The target is a GCN5-like N-acetyltransferase from Eubacteriales.

Target sequence: MLLKITELVDENSKKLMDIYRESNIDNIKHFYPKITDMEIGRRKVEKDYVNYLKNDFLTDSDRCCYVWEENGIWVSALRFYKIKDKLYYLEALETHPDYRKKGFAEKLICGVIDKLKSDGDFEIKSYTGKKNIASQMTHEKCGFKRIEERVFNYSINEYVENVINYIYSYEAH

Starting binder sequence: SDELTEEDKEVIAELVENEEAVEFYKQRSVLMKKFYFSNNWLPSKDRKKLKKIRKKFQKRFGATDKQTDFFFEEMMKLEEQ

In silico complex, binder last:
């Protein structure tokens, strides 16, 4: 089931951080390079990410998280925001480590696409790392196409280099 | 838009040789790598610092947004070589 998240309460914060567990652990070396205890480092990065989502990203009505819920469990998530009328950005797609390779990332993306189709024409932009083959495959399976444009990230107003740039386009008939 | 004028190319060439300009790139690069590895998010402090680095650079060198963007791109290409 597709869930739209526009604010984070404590219970939902924990469910969402279970999805992002591995990326938060990977970020310890980037955010807290002096911390060697994984549990301490993970909790510090989680606190920072929850603060970012709660007090920055989600404070704009054009921004949300989408989550796929399976039997009460949050199994995949992404961040989603409107750039302008009929143009959106998709980022931070991640699947809960214990629920990978079950098609939940595809279900989530397709769920968002189907939701938007009811409102007419749109485009969704996204990008992923050149070495992130799993993300590339998921985007392409969901009908995203590679484009050769420079990637501009609107959340930081900077160009991003060395990534694969994707677009999904829908035209209602 | 994506086309550089001859003046833009001259400005970028001078900036690439300027040690102070290169230092701005290095400061930005630390934050951009953190942003990339973190699934495209930064804590508020780091986002404010990233914006401040850009503003200070443009004030110091009189660079346009286009000149600034292509300077950072050129520096990244040189670093990869």
């Amino acid at each position: 089931m597709l869930l739209k998240i526009t604010e984070l309460v404590d219970e939902n914060s924990k469910k969402l951080m279970d999805i992002y567990r591995e990326s938060n652990i990977d970020n310890i070396k980037h955010f807290y390079p002096k911390i060697t205890d994984m549990e301490i480092g993970r909790r510090k990065v989680e606190k920072d990410y929850v603060n970012y989502l709660k007090n920055d990203f989600l404070t704009d009505s054009d921004r949300c998280c989408y989550v796929w819920e399976e039997n009460g469990i949050w199994v995949s998530a992404l961040r989603f925001y409107k750039i302008k009328d009929k143009l959106y950005y998709l980022e931070a797609l991640e699947t809960h480590p214990d629920y990978r390779k079950k098609g939940f990332a595809e279900k989530l993306i397709c769920g968002v696409i189907d939701k938007l189709k009811s409102d007419g024409d749109f485009e969704i932009k996204s990008y992923t790392g050149k070495k992130n083959i799993a993300s590339q495959m998921t985007h392409e399976k969901c009908g995203f196409k590679r484009i050769e444009e420079r990637v501009f990230n609107y959340s930081i107003n900077e160009y991003v280099e060395n990534v694969i740039n994707y677009i999904y386009s829908y035209e209602a008939h | 838009s994506d086309e550089l004028t001859e003046e833009d190319k001259e400005v970028i060439a001078e900036l690439v040789e300027n040690e102070e300009a290169v230092e701005f790139y290095k400061q930005r690069s630390v934050l951009m790598k953190k942003f990339y590895f973190s699934n495209n998010w930064l804590p508020s402090k780091d986002r404010k610092k990233l914006k401040k680095i850009r503003k200070k650079f443009q004030k110091r060198f009189g660079a346009t947004d286009k000149q600034t963007d292509f300077f950072f791109e050129e520096m990244m290409k040189l670093e990869e070589q």

Nothing here is measured: all structures and effects on binding are a model's predictions.

## Design 1: K34E

Binder K34, in helix 2, rests against target F31. What happens when its charge is reversed?

Computed binding goes down, so the starting binder remains the reference, the best design so far. E34 touches target H30 and F31, and these contacts do not explain the drop.

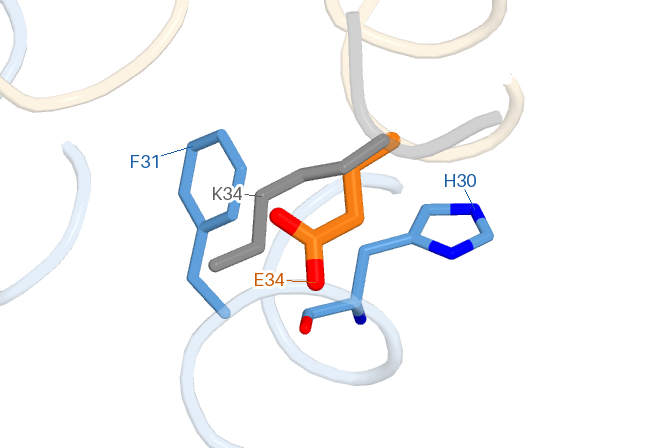
K34E beside target H30 and F31, with the old side chain gray, the new one orange and target residues blue. These views use one predicted model apiece and draw its polar contacts as dashes; the text counts only contacts that most of the models share.

## Design 2: S44K

S44, in binder helix 3, has no steady contact with the target. Does a lysine here matter?

The design ranks better and becomes the reference. K44 only grazes target D56, though their opposite charges may attract. Elsewhere, binder Y36 gains a hydrogen bond to the target's E161 backbone, and binder N39 gains one to target S23.

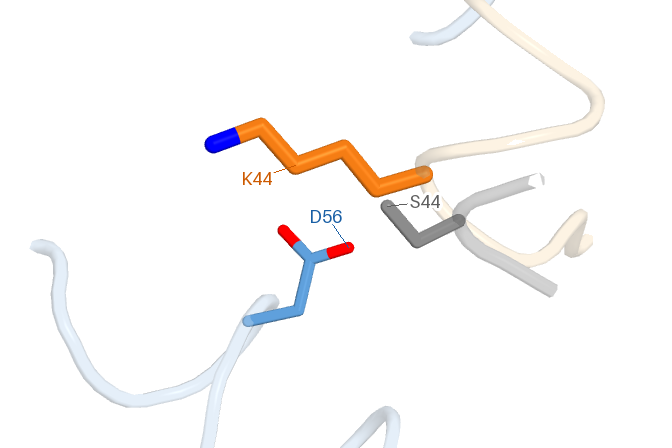
S44K with target D56.

## Design 3: S38G

Binder loop residue S38 lies against target F31, and its backbone hydrogen-bonds to target N27. What if it loses its side chain?

Predicted binding is about unchanged, and the substitution is not kept. G38 merely brushes target N27, suggesting that the serine's contacts contribute little.

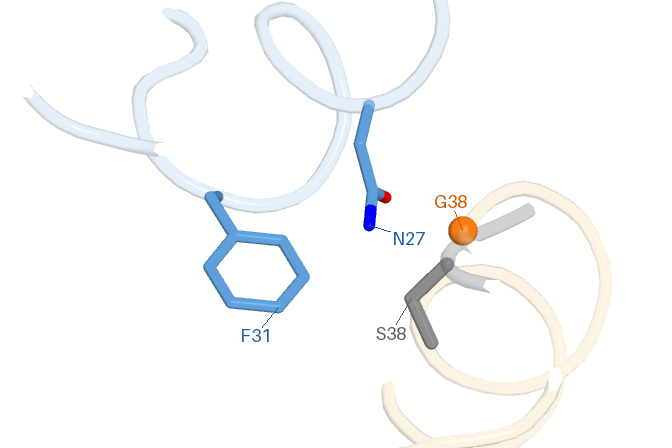
S38G with target N27 and F31.

## Design 4: Y36Q

Y36, in binder helix 2, leans on target V160 and hydrogen-bonds to the target's E161 backbone. How does glutamine compare?

It comes out ahead in the prediction and is carried forward. Q36 makes only glancing contact with those residues in this structure, so contacts do not account for the gain. A flexible polar side chain may fit more easily than a ring.

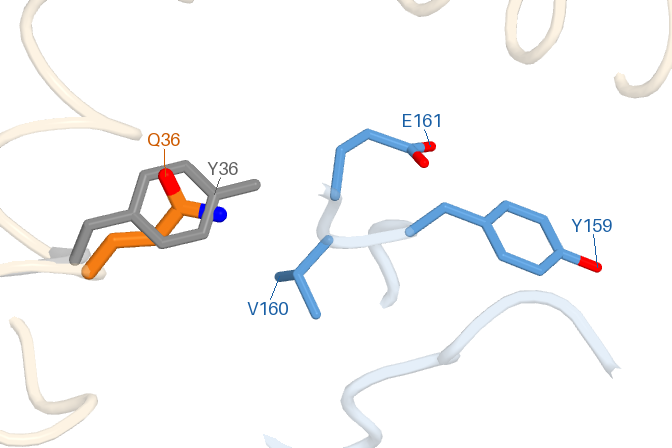
Y36Q with target Y159, V160 and E161.

## Design 5: K34H and R47E

Binder K34 now touches target H30 and F31, while R47, in binder helix 3, forms a salt bridge with target D56 and contacts I156. What follows from changing both?

The pair scores below the reference and is dropped. H34 retains only the H30 contact, and E47 puts a negative charge near target D56. Repulsion is a plausible cause, but the two effects cannot be separated.

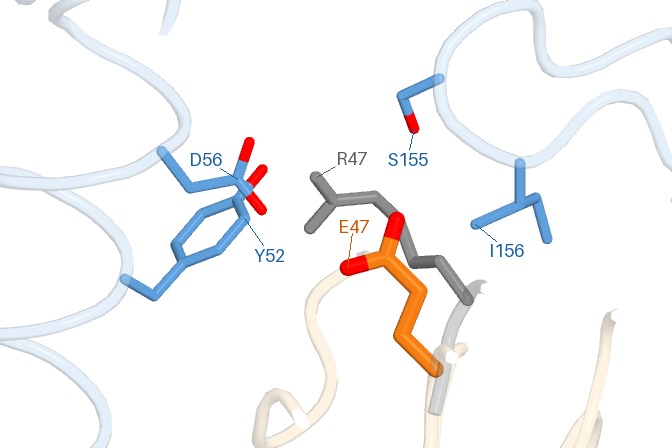
R47E with target Y52, D56, S155 and I156.

## Design 6: L50Y

L50, in binder helix 3, nestles against target I156 and E158. How does tyrosine fare here?

It ranks far worse, so leucine stays. Y50 scarcely reaches target I156, and the binder loop loses hydrogen bonds to target S23 and N27 while gaining other contacts. The larger ring probably shifts how the binder sits.

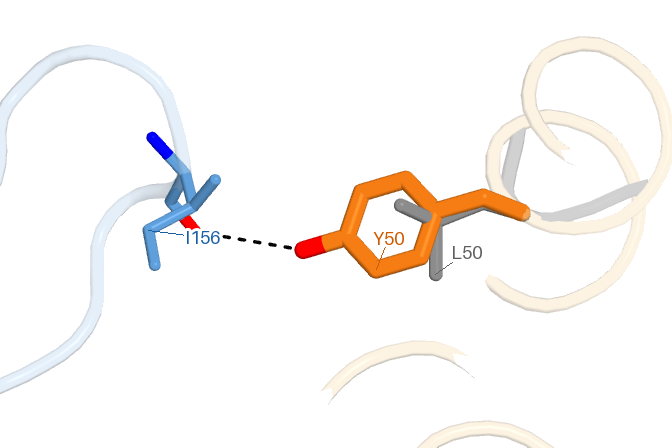
L50Y near target I156, with the old binder overlaid on the new pose.

## Design 7: F37A and S38G

Binder loop residues F37 and S38 touch target H30 and F31 respectively, and both backbones hydrogen-bond to target N27. What does shrinking both do?

Predicted binding is improved, making this the reference. A37 still meets target H30, while G38 skims target S23, D26 and N27. Binder R28 gains a hydrogen bond to the target's Y159 backbone. Since S38G alone was neutral on an earlier reference, removing the ring probably helps, by itself or together with glycine's flexibility.

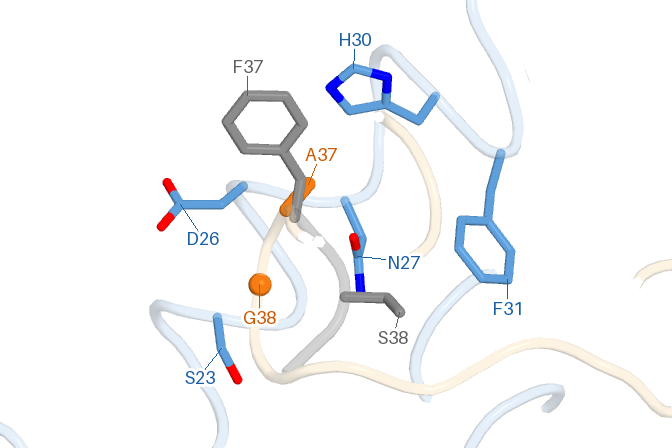
F37A and S38G with target S23, D26, N27, H30 and F31.

## Design 8: R54M

R54, in binder helix 3, forms a salt bridge with target E158. What is the effect of an uncharged methionine?

Computed binding goes down sharply, and arginine is retained. M54 has no steady partner on the target, which points to the lost charge pair as the cause.

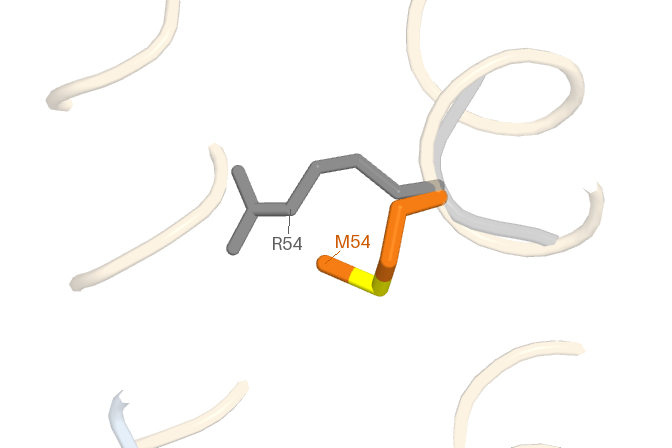
R54M with the old binder overlaid on the new pose and no target residue near enough to draw.

## Design 9: Q36F

In the current reference, binder Q36 contacts target V160 and hydrogen-bonds to the target's E161 backbone. Where does phenylalanine rank?

It ranks worse and is set aside. F36 keeps the V160 contact but lacks the hydrogen bond. Tyrosine made that bond and also trailed glutamine, so aromatic bulk is the likelier shared drawback.

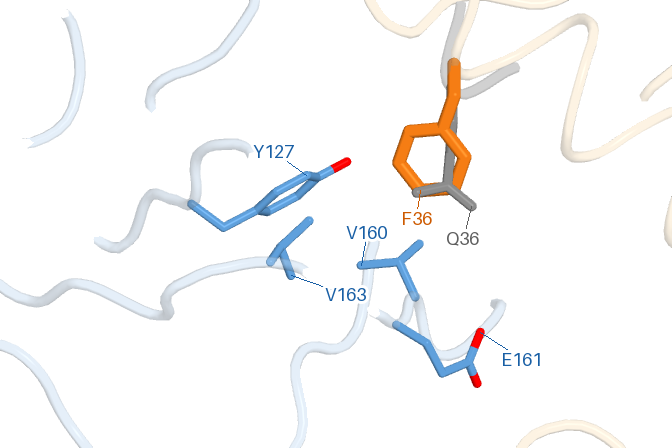
Q36F with target Y127, V160, E161 and V163.

## Design 10: F35V and N40S

F35, in binder helix 2, sits against target N153 and I156. Binder loop residue N40 touches target Y127, and its backbone hydrogen-bonds to target R79. What if both become smaller?

The design comes out behind in the prediction, and neither substitution is kept. V35 holds on to target I156 and gains a backbone hydrogen bond to Y127, but loses N153. S40 keeps the bond to target R79 but leaves Y127. Reduced packing at either position could be responsible.

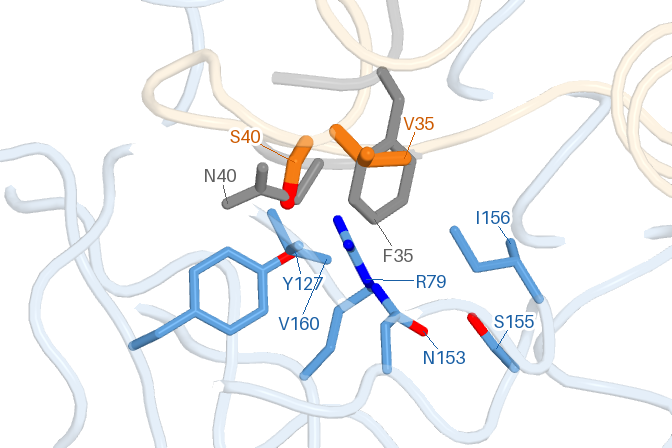
F35V and N40S with target R79, Y127, N153, S155, I156 and V160.

## Design 11: N40L

What if binder N40, beside target R79 and Y127, becomes a similarly sized but nonpolar leucine?

Predicted binding is reduced, and the reference stands. L40 preserves both contacts, but neighboring binder N39 loses its hydrogen bond to target S23. Asparagine may help maintain the loop's shape.

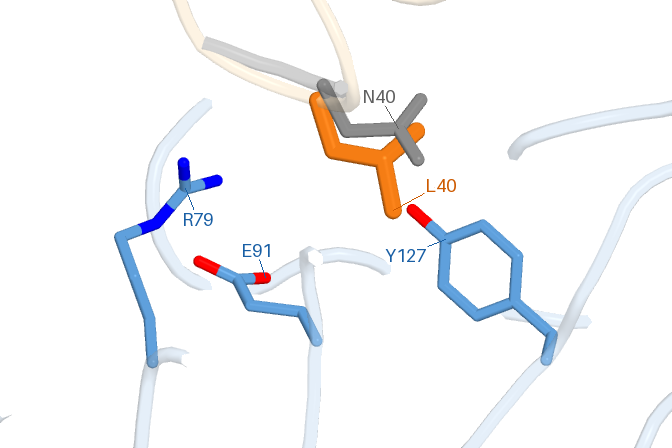
N40L with target R79, E91 and Y127.

## Design 12: L50K and F70Y

Binder L50 contacts target I156 and E158, whereas F70, in binder helix 4, just brushes target R150. How do lysine and tyrosine do in their places?

Together they score far below the reference and are discarded. K50 makes a salt bridge with target E158 and a hydrogen bond to the I156 backbone, while Y70 still hardly meets R150. Losing leucine's nonpolar packing may outweigh the new bonds, consistent with L50Y, though F70Y could contribute.

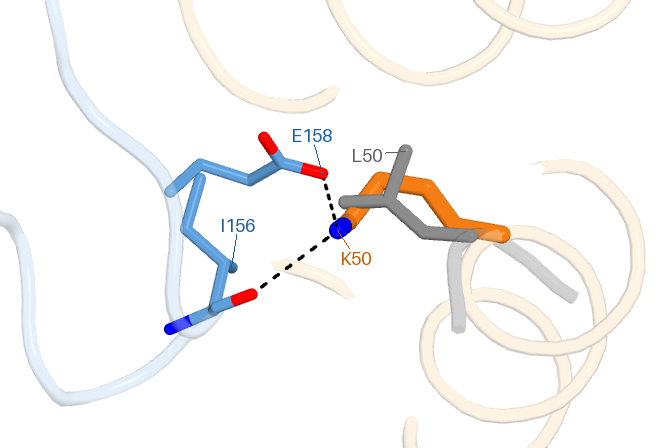
L50K with target I156 and E158.

## Design 13: K34L

Binder K34 lies against the rings of target H30 and F31. What does a hydrophobic leucine do there?

Predicted binding is greatly reduced, so lysine remains. L34 touches the same residues, while binder N39 loses its hold on target S23. The local contacts offer no explanation, but lysine's reach and charged tip may both matter.

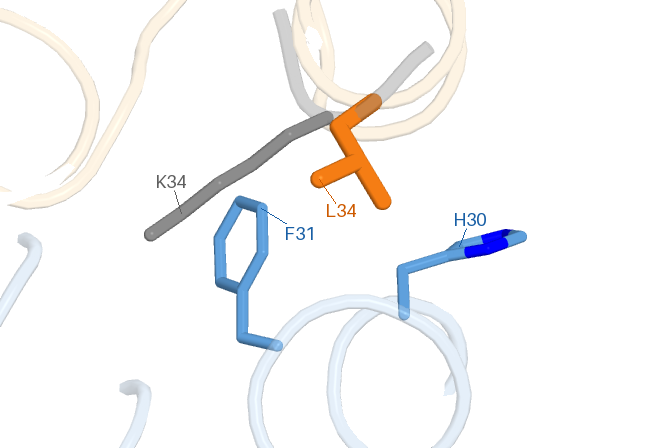
K34L with target H30 and F31.

## Design 14: L42K and D69Y

Binder loop residue L42 lightly touches target Y52 and I156. D69, in binder helix 4, contacts target Y159 and lies near the like-charged E158. What comes of replacing both?

The design ranks far worse and is not carried forward. Y69 spreads over target R150, Y159, V160 and E161, while K42 touches target I156 and brings a positive charge close to R79. Binder F35, N40 and L50 all lose packing. Repulsion from target R79 may unsettle the interface, but neither substitution is tested alone.

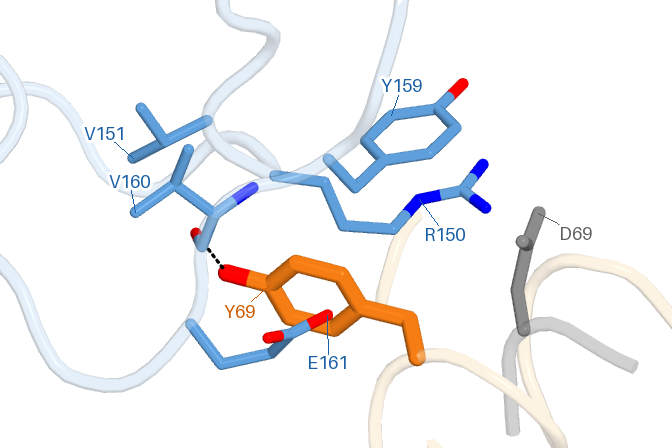
D69Y with target R150, V151, Y159, V160 and E161.

## Design 15: E14G and E74A

Binder E14, in helix 1, and E74, in helix 4, make no lasting target contact. Does removing their charges register?

Computed binding stays about level, and the reference is unchanged. G14 and A74 do not engage the target either, which probably explains the result.

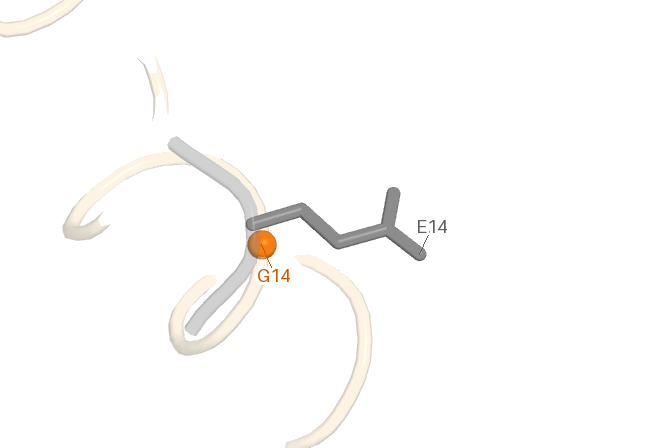
E14G, with no target residue near enough to draw.

## Design 16: R28I and N40S

R28, in binder helix 2, forms a salt bridge with target E158 and a hydrogen bond to the Y159 backbone. Binder N40 meets target R79 and Y127. How do isoleucine and serine compare?

They come out behind in the prediction and are dropped. I28 has no steady target contact, and S40 again keeps target R79 while losing Y127. Either loss could matter.

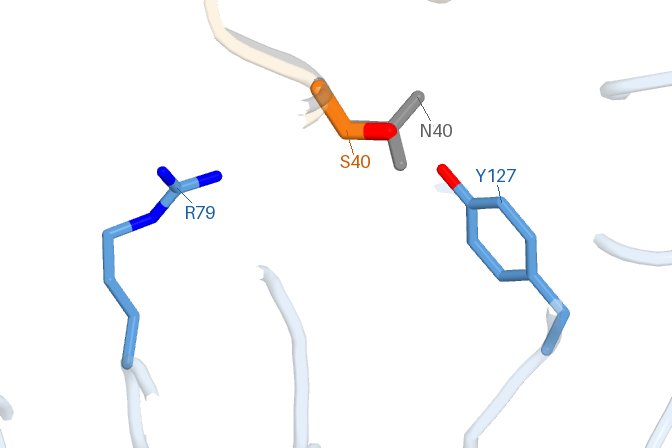
N40S with target R79 and Y127.

## Design 17: W41A

Binder loop residue W41 sits among target F31, D48, Y49 and Y52. What happens with alanine?

Computed binding goes down steeply, so tryptophan stays. A41 reaches only target Y49 and Y52, and binder N39 and N40 also lose packing. The large ring probably fills this aromatic pocket and steadies the loop.

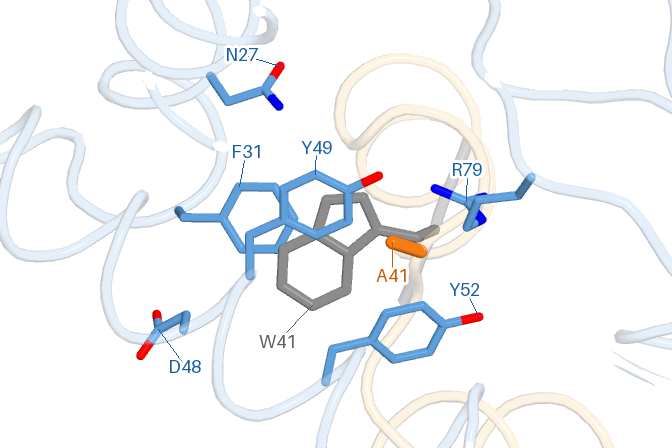
W41A with target N27, F31, D48, Y49, Y52 and R79.

## The final design

Design 7 is the best overall, carrying Y36Q, F37A, S38G and S44K. It ranks far better than the start, and its interface is predicted with confidence.

Final binder sequence: SDELTEEDKEVIAELVENEEAVEFYKQRSVLMKKFQAGNNWLPKKDRKKLKKIRKKFQKRFGATDKQTDFFFEEMMKLEEQ

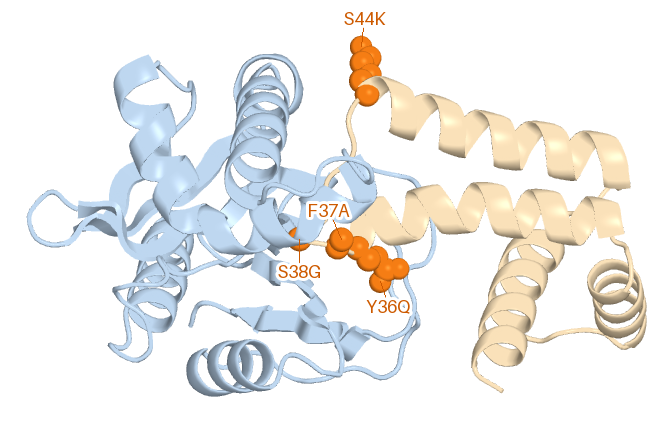
The final complex, with the target pale blue, the binder pale orange and side chains that differ from the start as orange spheres.

## What this target wants

The predictions favor a large aromatic residue at binder position 41 among target F31, Y49 and Y52, leucine at 50 against target I156, and arginine at 54 paired with target E158. They also prefer the binder's lysine at 34 and asparagine at 40. Binder R28 and R47 pair with target E158 and D56, and binder F35 covers target N153 and I156, though support for these three comes only from paired substitutions.

Around that core, the favored binder has glutamine at 36, lysine at 44 and small residues at 37 and 38. The predictions argue against aromatic rings at 36 or 50, leucine at 34 or 40, glutamate at 34, and giving up W41 or R54. More tentatively, they discourage lysine at 50 and placing like charges beside target D56 or R79.